# An antibody fragment on a helix-turn-helix regulator

The surface covered by the binder ran along a short helix, through the loop after it and onto a hydrophobic patch, with further contacts near both ends of the chain. It belonged to an HTH-type transcriptional regulator from Eubacteriales, possibly one domain of a larger protein. All structures and changes in binding were computed, not measured.

Target: MNNLKELRTERNLKQKDVALKVGITTSYYGMIESGTRVPSLAIAIKLSKCFGVSIEKIFLNTNTTRCCLKERS

Starting antibody Fv: VH: QVQLQQPGADLVRPGVSVKLSCKASGYGSTEYPINWVKQRPGQGLEWIGMISFELLAFRLSQKFKDKATLTVDKSSSTAYMQLSSPTSEDSAVYYCARIEGEETGWVYWGQGTLVTVSA VL: DIVLTQSPASLTVSLGQRATISCRASKSYDDDDYSTMEWYQQKPGQPPKLLIYRDSILQSGIPARFSGSGSRTDFTLTINPVEADDVATYYCQQHANGRFTFGGGTKLEIK

The predicted pose of the binder on its target:
């Protein structure tokens, strides 16, 4: 769905640690990580800063390569 | 505070694609994804898919993967759903909806667009 | 995909009684797949209205006589006491992994 779990575990962080750094609840972070929620751009930017990787590297490989950028005409 | 505006009705000939709109307004109106829901007369609710205005992310229900195409226009704060090759089974009310906050359910709903596919 | 089975399909109760609506998921999500159950009320000609989210949290502005409970595969919406304004169809909704499923609905009627 996204790369958040890998990014977090590579850095030996718990979900609560990321949630604290981003300023959201642990529950909400867990929902984002599992793919149950797609975050706002503001939260996506904070996650990008937290991990030091682009928003595209966090979220793009999940489902955007197929439809969001295509025109269907 | 967020409002989702949908046209009330659309009369569609079979096989002629139709594009439904959902205009978001209000503070933070494009902050979270728009979900699309189908409801045939007298029937239950079916999730079609969702699309984010701000992130390059969408999801489609397996049932609708070859029927629906989701797009957004950020400049007009409008989400779209196109139905390809409509049949009478596509006659339904179509809703757009989204969450209010990070952990809520879908608090904001459009009033629905009634699509009628005539013979 | 998960199938949500609501029972009963329709329910008739007297004013002031308890109504209980069941929603069963075809499989349980594990702890890493954060899933939640939501409940919606829908009256004819209107969009659905959120009642309960995250299994048991009452939405702002919804009367306290609505409550949600359950976990894993078995969830319940309770209306107690039932009032005339509660005549509607009720839907459960589960979401996990960015996908959503609705139950088939339960029509509530008053005797």
């Amino acid at each position: 769905m996204n790369n958040l779990k890998e990014l977090r575990t590579e850095r030996n962080l718990k979900q609560k640690d990321v949630a604290l750094k981003v300023g959201i609840t642990t529950s909400y972070y867990g929902m984002i990580e599992s793919g149950t929620r797609v975050p706002s751009l503001a939260i996506a930017i904070k996650l990008s800063k937290c991990f030091g990787v682009s928003i595209e590297k966090i979220f793009l490989n999940t489902n955007t390569t197929r439809c969001c950028l295509k025109e269907r005409s | 505070q967020v409002q989702l505006q949908q046209p009330g009705a659309d009369l569609v000939r079979p096989g002629v694609s139709v594009k439904l709109s959902c205009k978001a307004s209000g503070y933070g109106s494009t902050e979270y994804p728009i979900n699309w829901v189908k409801q045939r007369p007298g029937q239950g609710l079916e999730w079609i898919g969702m699309i984010s205005f701000e992130l390059l992310a969408f999801r489609l229900s397996q049932k609708f993967k070859d029927k629906a195409t989701l797009t957004v226009d950020k400049s007009s704060s409008t989400a779209y759903m196109q139905l390809s090759s409509p049949t009478s089974e596509d006659s339904a009310v179509y809703y757009c909806a989204r969450i209010e906050g990070e952990e809520t359910g879908w608090v904001y709903w459009g009033q629905g667009t009634l699509v009628t596919v005539s013979a | 995909d998960i199938v949500l089975t609501q029972s009963p399909a329709s329910l008739t109760v007297s004013l002031g009684q308890r109504a209980t609506i069941s929603c069963r998921a075809s499989k349980s999500y594990d702890d890493d797949d954060y899933s939640t159950m939501e409940w919606y009320q829908q009256k004819p000609g209107q969009p659905p209205k959120l009642l309960i989210y995250r299994d048991s949290i009452l939405q702002s502005g919804i009367p306290a006589r609505f409550s949600g409970s359950g976990s894993r595969t078995d969830f319940t919406l309770t209306i107690n006491p039932v009032e005339a304004d509660d005549v509607a169809t009720y839907y459960c909704q589960q979401h996990a992994n960015g996908r959503f499923t609705f139950g088939g609905g339960t029509k509530l009627e008053i005797k």

Binder residues carry H: or L: for the heavy or light chain, and target residues have no prefix. Numbering is sequential along each chain.

## The light chain's third loop

In the first round, the L:Asn97 to Gln variant probably bound better than the starting design, by prediction. This CDR-L3 residue kept its backbone hydrogen bond to Thr36 but stopped touching Met1. Elsewhere, L:Tyr34 gained contact with Ser27, while others lapsed, including the salt bridge from L:Asp32 to Lys5. The contacts did not readily explain the gain, but the variant became the baseline, the best design so far and the parent of subsequent edits.

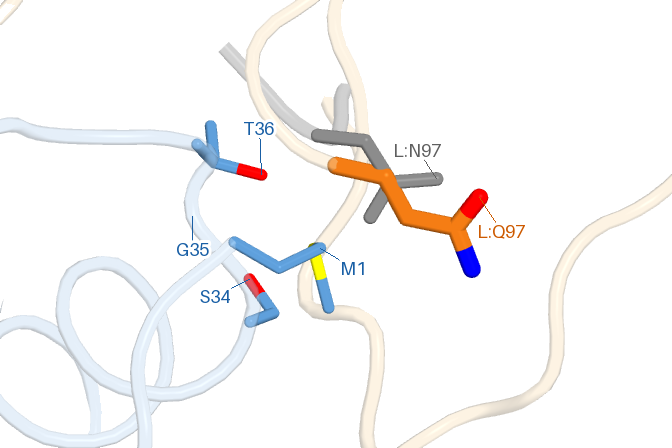
L:Asn97 to Gln near Met1 and Thr36, with the old side chain gray, the new one orange and target residues blue. These views use one predicted model apiece and draw its polar contacts as dashes; only those that persist from model to model count as bonds in the text.

L:His95 to Glu, in the same loop, rendered the binder less potent in the model. Histidine had rested against Thr36 and hydrogen-bonded to Arg37. An acid might seem a natural partner for arginine, but no reliable complex emerged, so the ring's fit may have mattered more than charge.

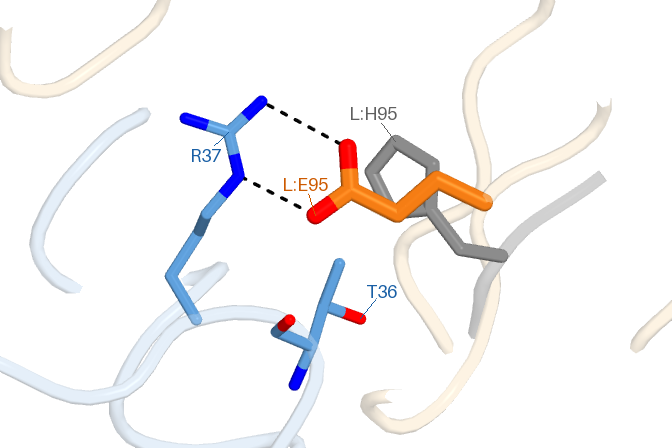
L:His95 to Glu beside Thr36 and Arg37.

Introduced together, H:Glu103 to Asn, L:Ala96 to Tyr and L:Gly98 to Tyr severely compromised predicted affinity. The glutamate, in CDR-H3, had hydrogen-bonded to Thr25 and Ser27 and lain against Tyr28. The alanine had grazed Thr36, and the glycine had made a backbone hydrogen bond with Gly35. Two large rings may have crowded this close approach, but the placement was uncertain and no edit could be blamed alone.

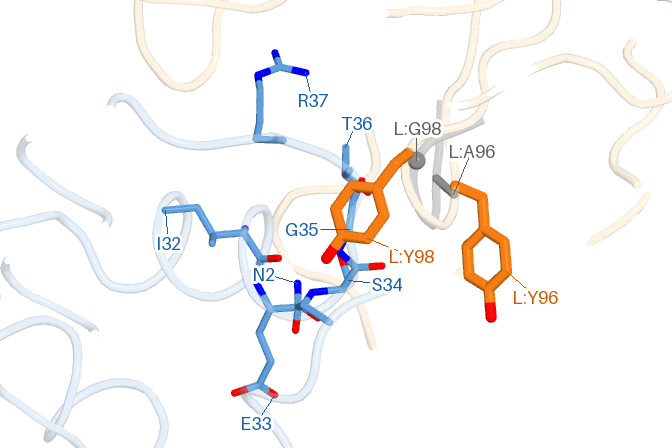
L:Ala96 to Tyr and L:Gly98 to Tyr near Ser34, Gly35 and Thr36, overlaid on the baseline pose.

## The helix face, hydrophobic patch and tail

In the next round, L:Arg54 to Tyr sharply lowered computed binding. The CDR-L2 arginine had lain against Met31 on the short helix, and the variant could not be placed with confidence. A rigid ring was perhaps a poor substitute for a long, flexible, charged side chain.

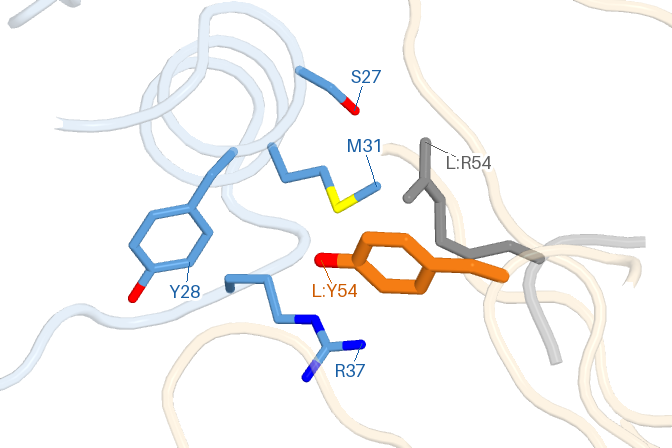
L:Arg54 to Tyr near Ser27, Tyr28 and Met31.

When the binder carried H:Leu55 to Phe, its predicted affinity fell steeply. This CDR-H2 leucine had nestled among Val38, Pro39, Leu41 and Ala44. Phenylalanine is also hydrophobic, yet gave no dependable binding mode, suggesting that the patch selected for size and shape too.

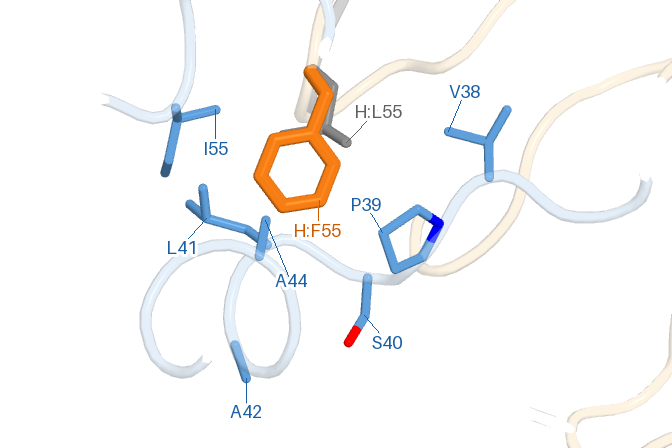
H:Leu55 to Phe among Val38, Pro39, Leu41 and Ala44, overlaid on the baseline pose.

The L:His95 to Asp variant was predicted to bind far worse. As with glutamate, no convincing arrangement replaced the histidine's contacts with Thr36 and Arg37. Acids of both lengths had now fared poorly, supporting the inference that the ring offered something a carboxylate could not.

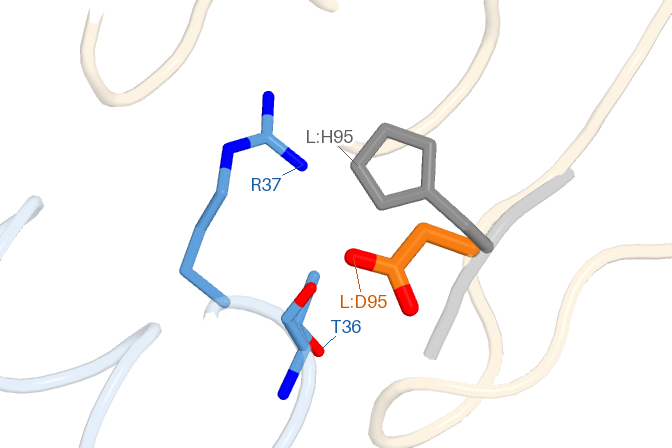
L:His95 to Asp beside Thr36 and Arg37, overlaid on the baseline pose.

H:Phe58 to Val made the modelled binder much less potent. In the baseline, this CDR-H2 ring had rested on Thr65 and Cys68 in the target's C-terminal tail. The variant's position was unresolved, but valine plausibly offered too little surface to hold that segment.

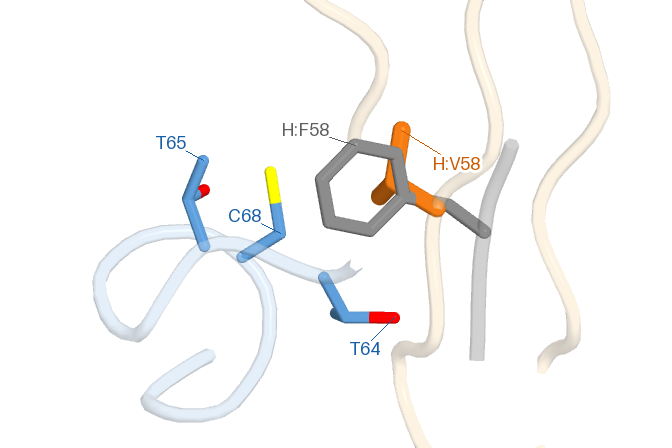
H:Phe58 to Val near Thr65 and Cys68, overlaid on the baseline pose.

The combination of H:Phe58 to Ile, H:Thr104 to Asn and L:Phe100 to Ser compromised computed affinity. It removed the ring facing the tail and another that had brushed Thr36, and changed a residue whose backbone had bonded to Arg37. Lost aromatic surface was one possible cause, though no trustworthy structure resulted and the edits could not be separated.

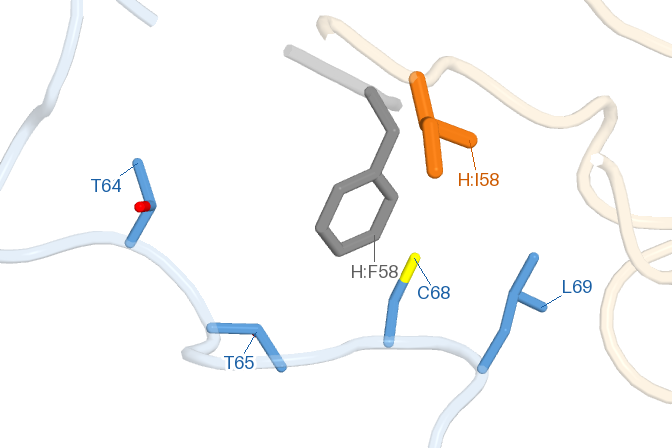
H:Phe58 to Ile near Thr65, Cys68 and Leu69.

Together, H:Glu31 to Asp, H:Ser52 to Asn and H:Arg59 to Lys greatly lowered predicted binding. The CDR-H1 glutamate had touched Ser40, the serine had skimmed Val38, and the arginine had only just reached Met1 and Gly35. Every edit preserved charge, yet the complex became uncertain, and these modest contacts did not explain so large a loss.

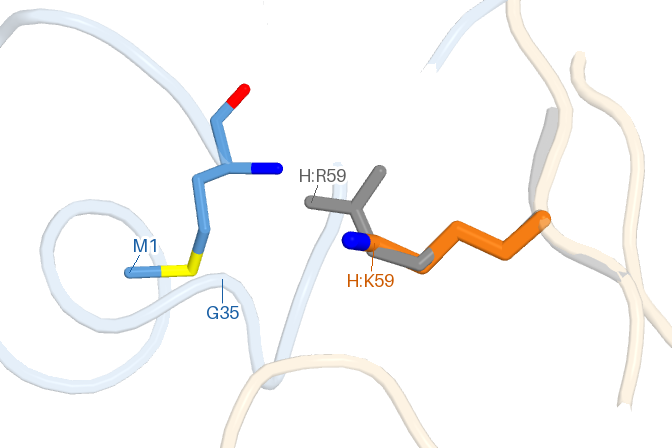
H:Arg59 to Lys near Met1 and Gly35, overlaid on the baseline pose.

With L:Arg54 to Asn, expected affinity dropped steeply, and nothing could be said confidently about new contacts. A small amide had served no better than tyrosine opposite Met31. Both lacked arginine's charge and flexible reach, either of which may have counted.

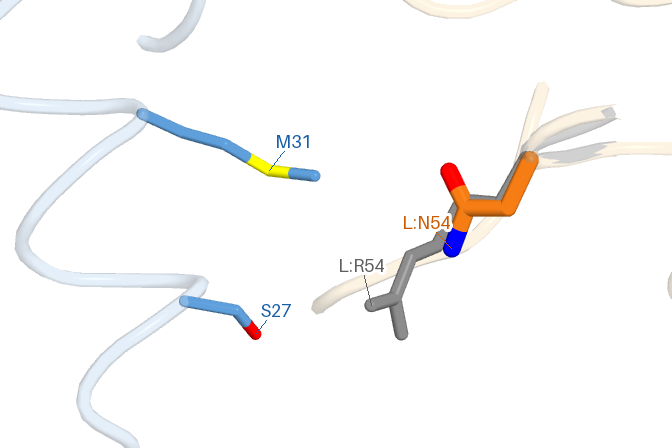
L:Arg54 to Asn near Ser27 and Met31, overlaid on the baseline pose.

The variant combining H:Glu54 to Lys, H:Glu103 to Leu and L:Ala96 to Gln probably bound worse, according to the model, which found no settled orientation. The first glutamate had hydrogen-bonded to the Leu41 backbone, the second to Thr25 and Ser27. Neither lysine nor leucine has a side chain that accepts hydrogen bonds, a plausible cost, though enlarging the alanine beside Thr36 could also have contributed.

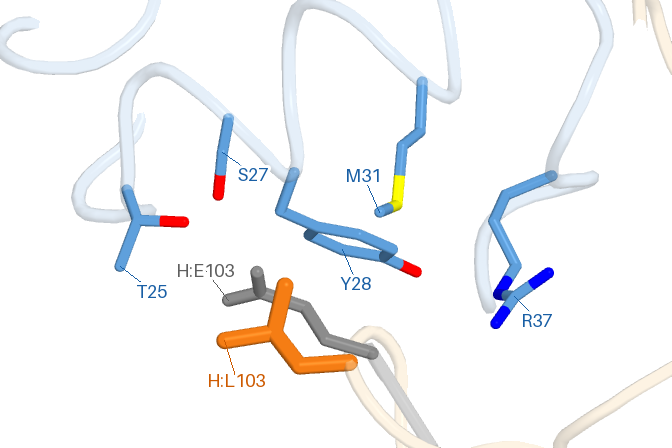
H:Glu103 to Leu near Thr25, Ser27 and Tyr28, overlaid on the baseline pose.

H:Phe58 to His left the binder less potent in the prediction. Histidine exchanged the contacts at Thr65 and Cys68 for a hydrogen bond to the Arg66 backbone and contact with Cys67, and L:Asp33 gained a backbone bond to Thr36. However, H:Glu54 lost its bond to Leu41, H:Glu103 its bond to Ser27, and H:Ile99 its contact with Arg37. Taken with valine and isoleucine, this suggested that a large nonpolar ring suited this baseline best.

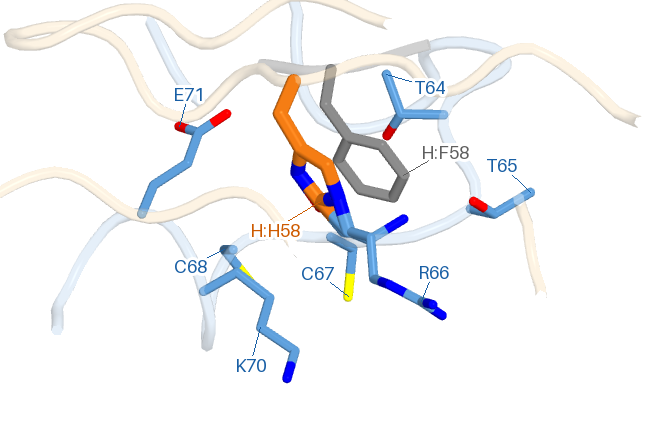
H:Phe58 to His near Thr65, Arg66, Cys67 and Cys68.

## Around Tyr28 and Val38

Introduced into CDR-H3, H:Glu102 to Arg greatly improved predicted affinity and gave a new baseline. Both residues lay against Tyr28 and made a backbone hydrogen bond to Arg37. Arginine can interact favorably with an aromatic face, which may have helped, but the largely unchanged local contacts left the cause open. Elsewhere, H:Ser52 settled against Val38 and L:Asp32 formed a backbone bond to Gln15, while the bonds from L:Tyr34 to Gln15 and L:Gly98 to Gly35 disappeared.

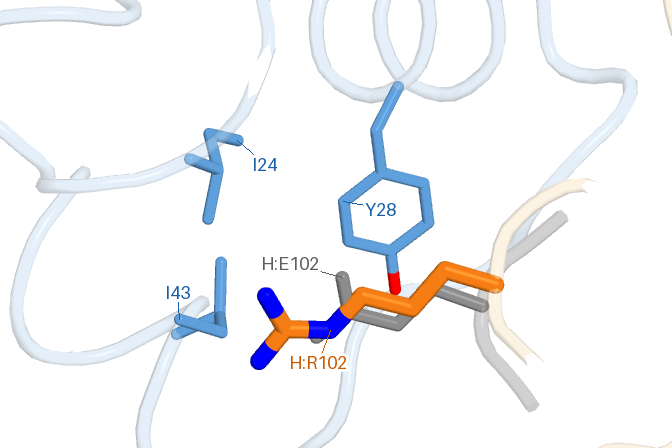
H:Glu102 to Arg near Ile24, Tyr28 and Ile43.

Against this baseline, H:Met50 to Leu, H:Glu54 to Asp and L:Arg99 to Leu sharply lowered computed binding. The methionine had lightly touched Gly35, Thr36 and Val38, and the arginine had no consistent target contact. The shorter aspartate may have failed to reach the Leu41 backbone, but with three edits and no credible complex, that remained conjecture.

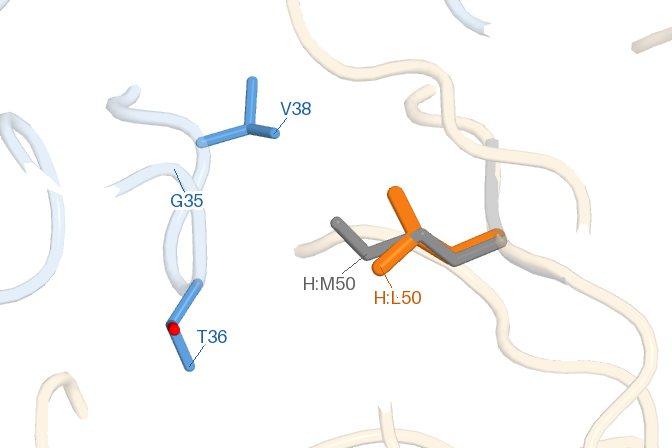
H:Met50 to Leu near Gly35, Thr36 and Val38, overlaid on the baseline pose.

When the binder carried H:Pro33 to Glu, H:Leu56 to Gly and L:Thr36 to His, its predicted affinity rose, and all three were kept. In CDR-H1, proline's contact with Val38 gave way to a hydrogen bond from glutamate to that residue's backbone. In CDR-H2, leucine had lain against Leu69, whereas glycine only grazed Leu60. The CDR-L1 histidine brushed Ser27 as well as Met31, which threonine had already skimmed. The new bond may have helped, but the binder also shifted on the target, and no edit could be credited alone.

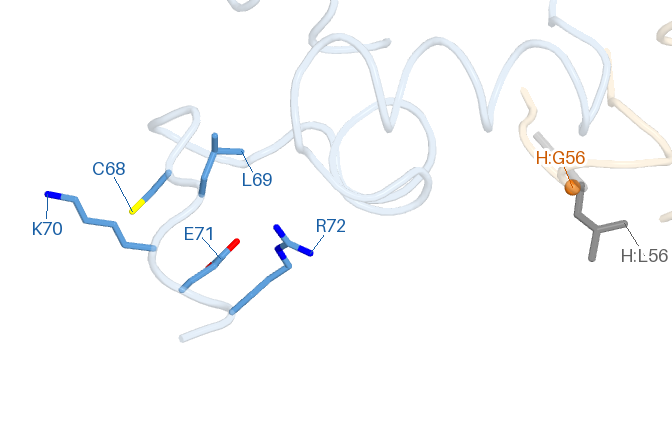
H:Leu56 to Gly near Cys68, Leu69 and Lys70.

## The interface as a whole

This last variant was the best overall, with a confidently modelled interface and far better predicted binding than the start. It carried L:Asn97 to Gln, H:Glu102 to Arg, H:Pro33 to Glu, H:Leu56 to Gly and L:Thr36 to His.

Final design: VH: QVQLQQPGADLVRPGVSVKLSCKASGYGSTEYEINWVKQRPGQGLEWIGMISFELGAFRLSQKFKDKATLTVDKSSSTAYMQLSSPTSEDSAVYYCARIEGRETGWVYWGQGTLVTVSA VL: DIVLTQSPASLTVSLGQRATISCRASKSYDDDDYSHMEWYQQKPGQPPKLLIYRDSILQSGIPARFSGSGSRTDFTLTINPVEADDVATYYCQQHAQGRFTFGGGTKLEIK

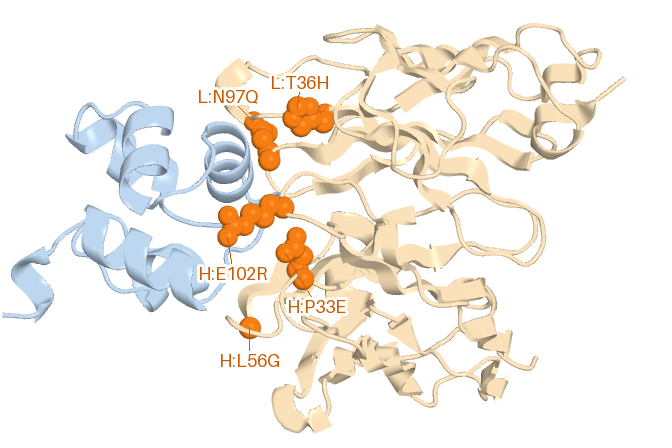
The final complex, with the target pale blue, the binder pale orange and side chains that differ from the start as orange spheres.

The predictions favored a compact hydrophobic side chain, H:Leu55, among Val38, Pro39, Leu41, Ala44 and Phe59. On the short helix they favored long, charged side chains: H:Arg102 against Tyr28, and L:Arg54 hydrogen-bonded to Ser27. The loop that followed suited a ring, L:His95, against Thr36, and hydrogen bonds from the backbones of H:Arg102 and H:Thr104 to Arg37.

The best model also used glutamates as hydrogen-bond acceptors: H:Glu33 and H:Glu54 at the backbones of Val38 and Leu41, and H:Glu103 at Thr25 and Ser27. These positions were only ever edited in combination, so their individual worth was less certain.

The predictions argued against acids at L:95, a larger ring at H:55, and tyrosine or asparagine at L:54 and, more tentatively, against bulk at L:96 and L:98. They also disfavored smaller or more polar replacements for H:Phe58, although its contacts with the tail were no longer evident in the final model.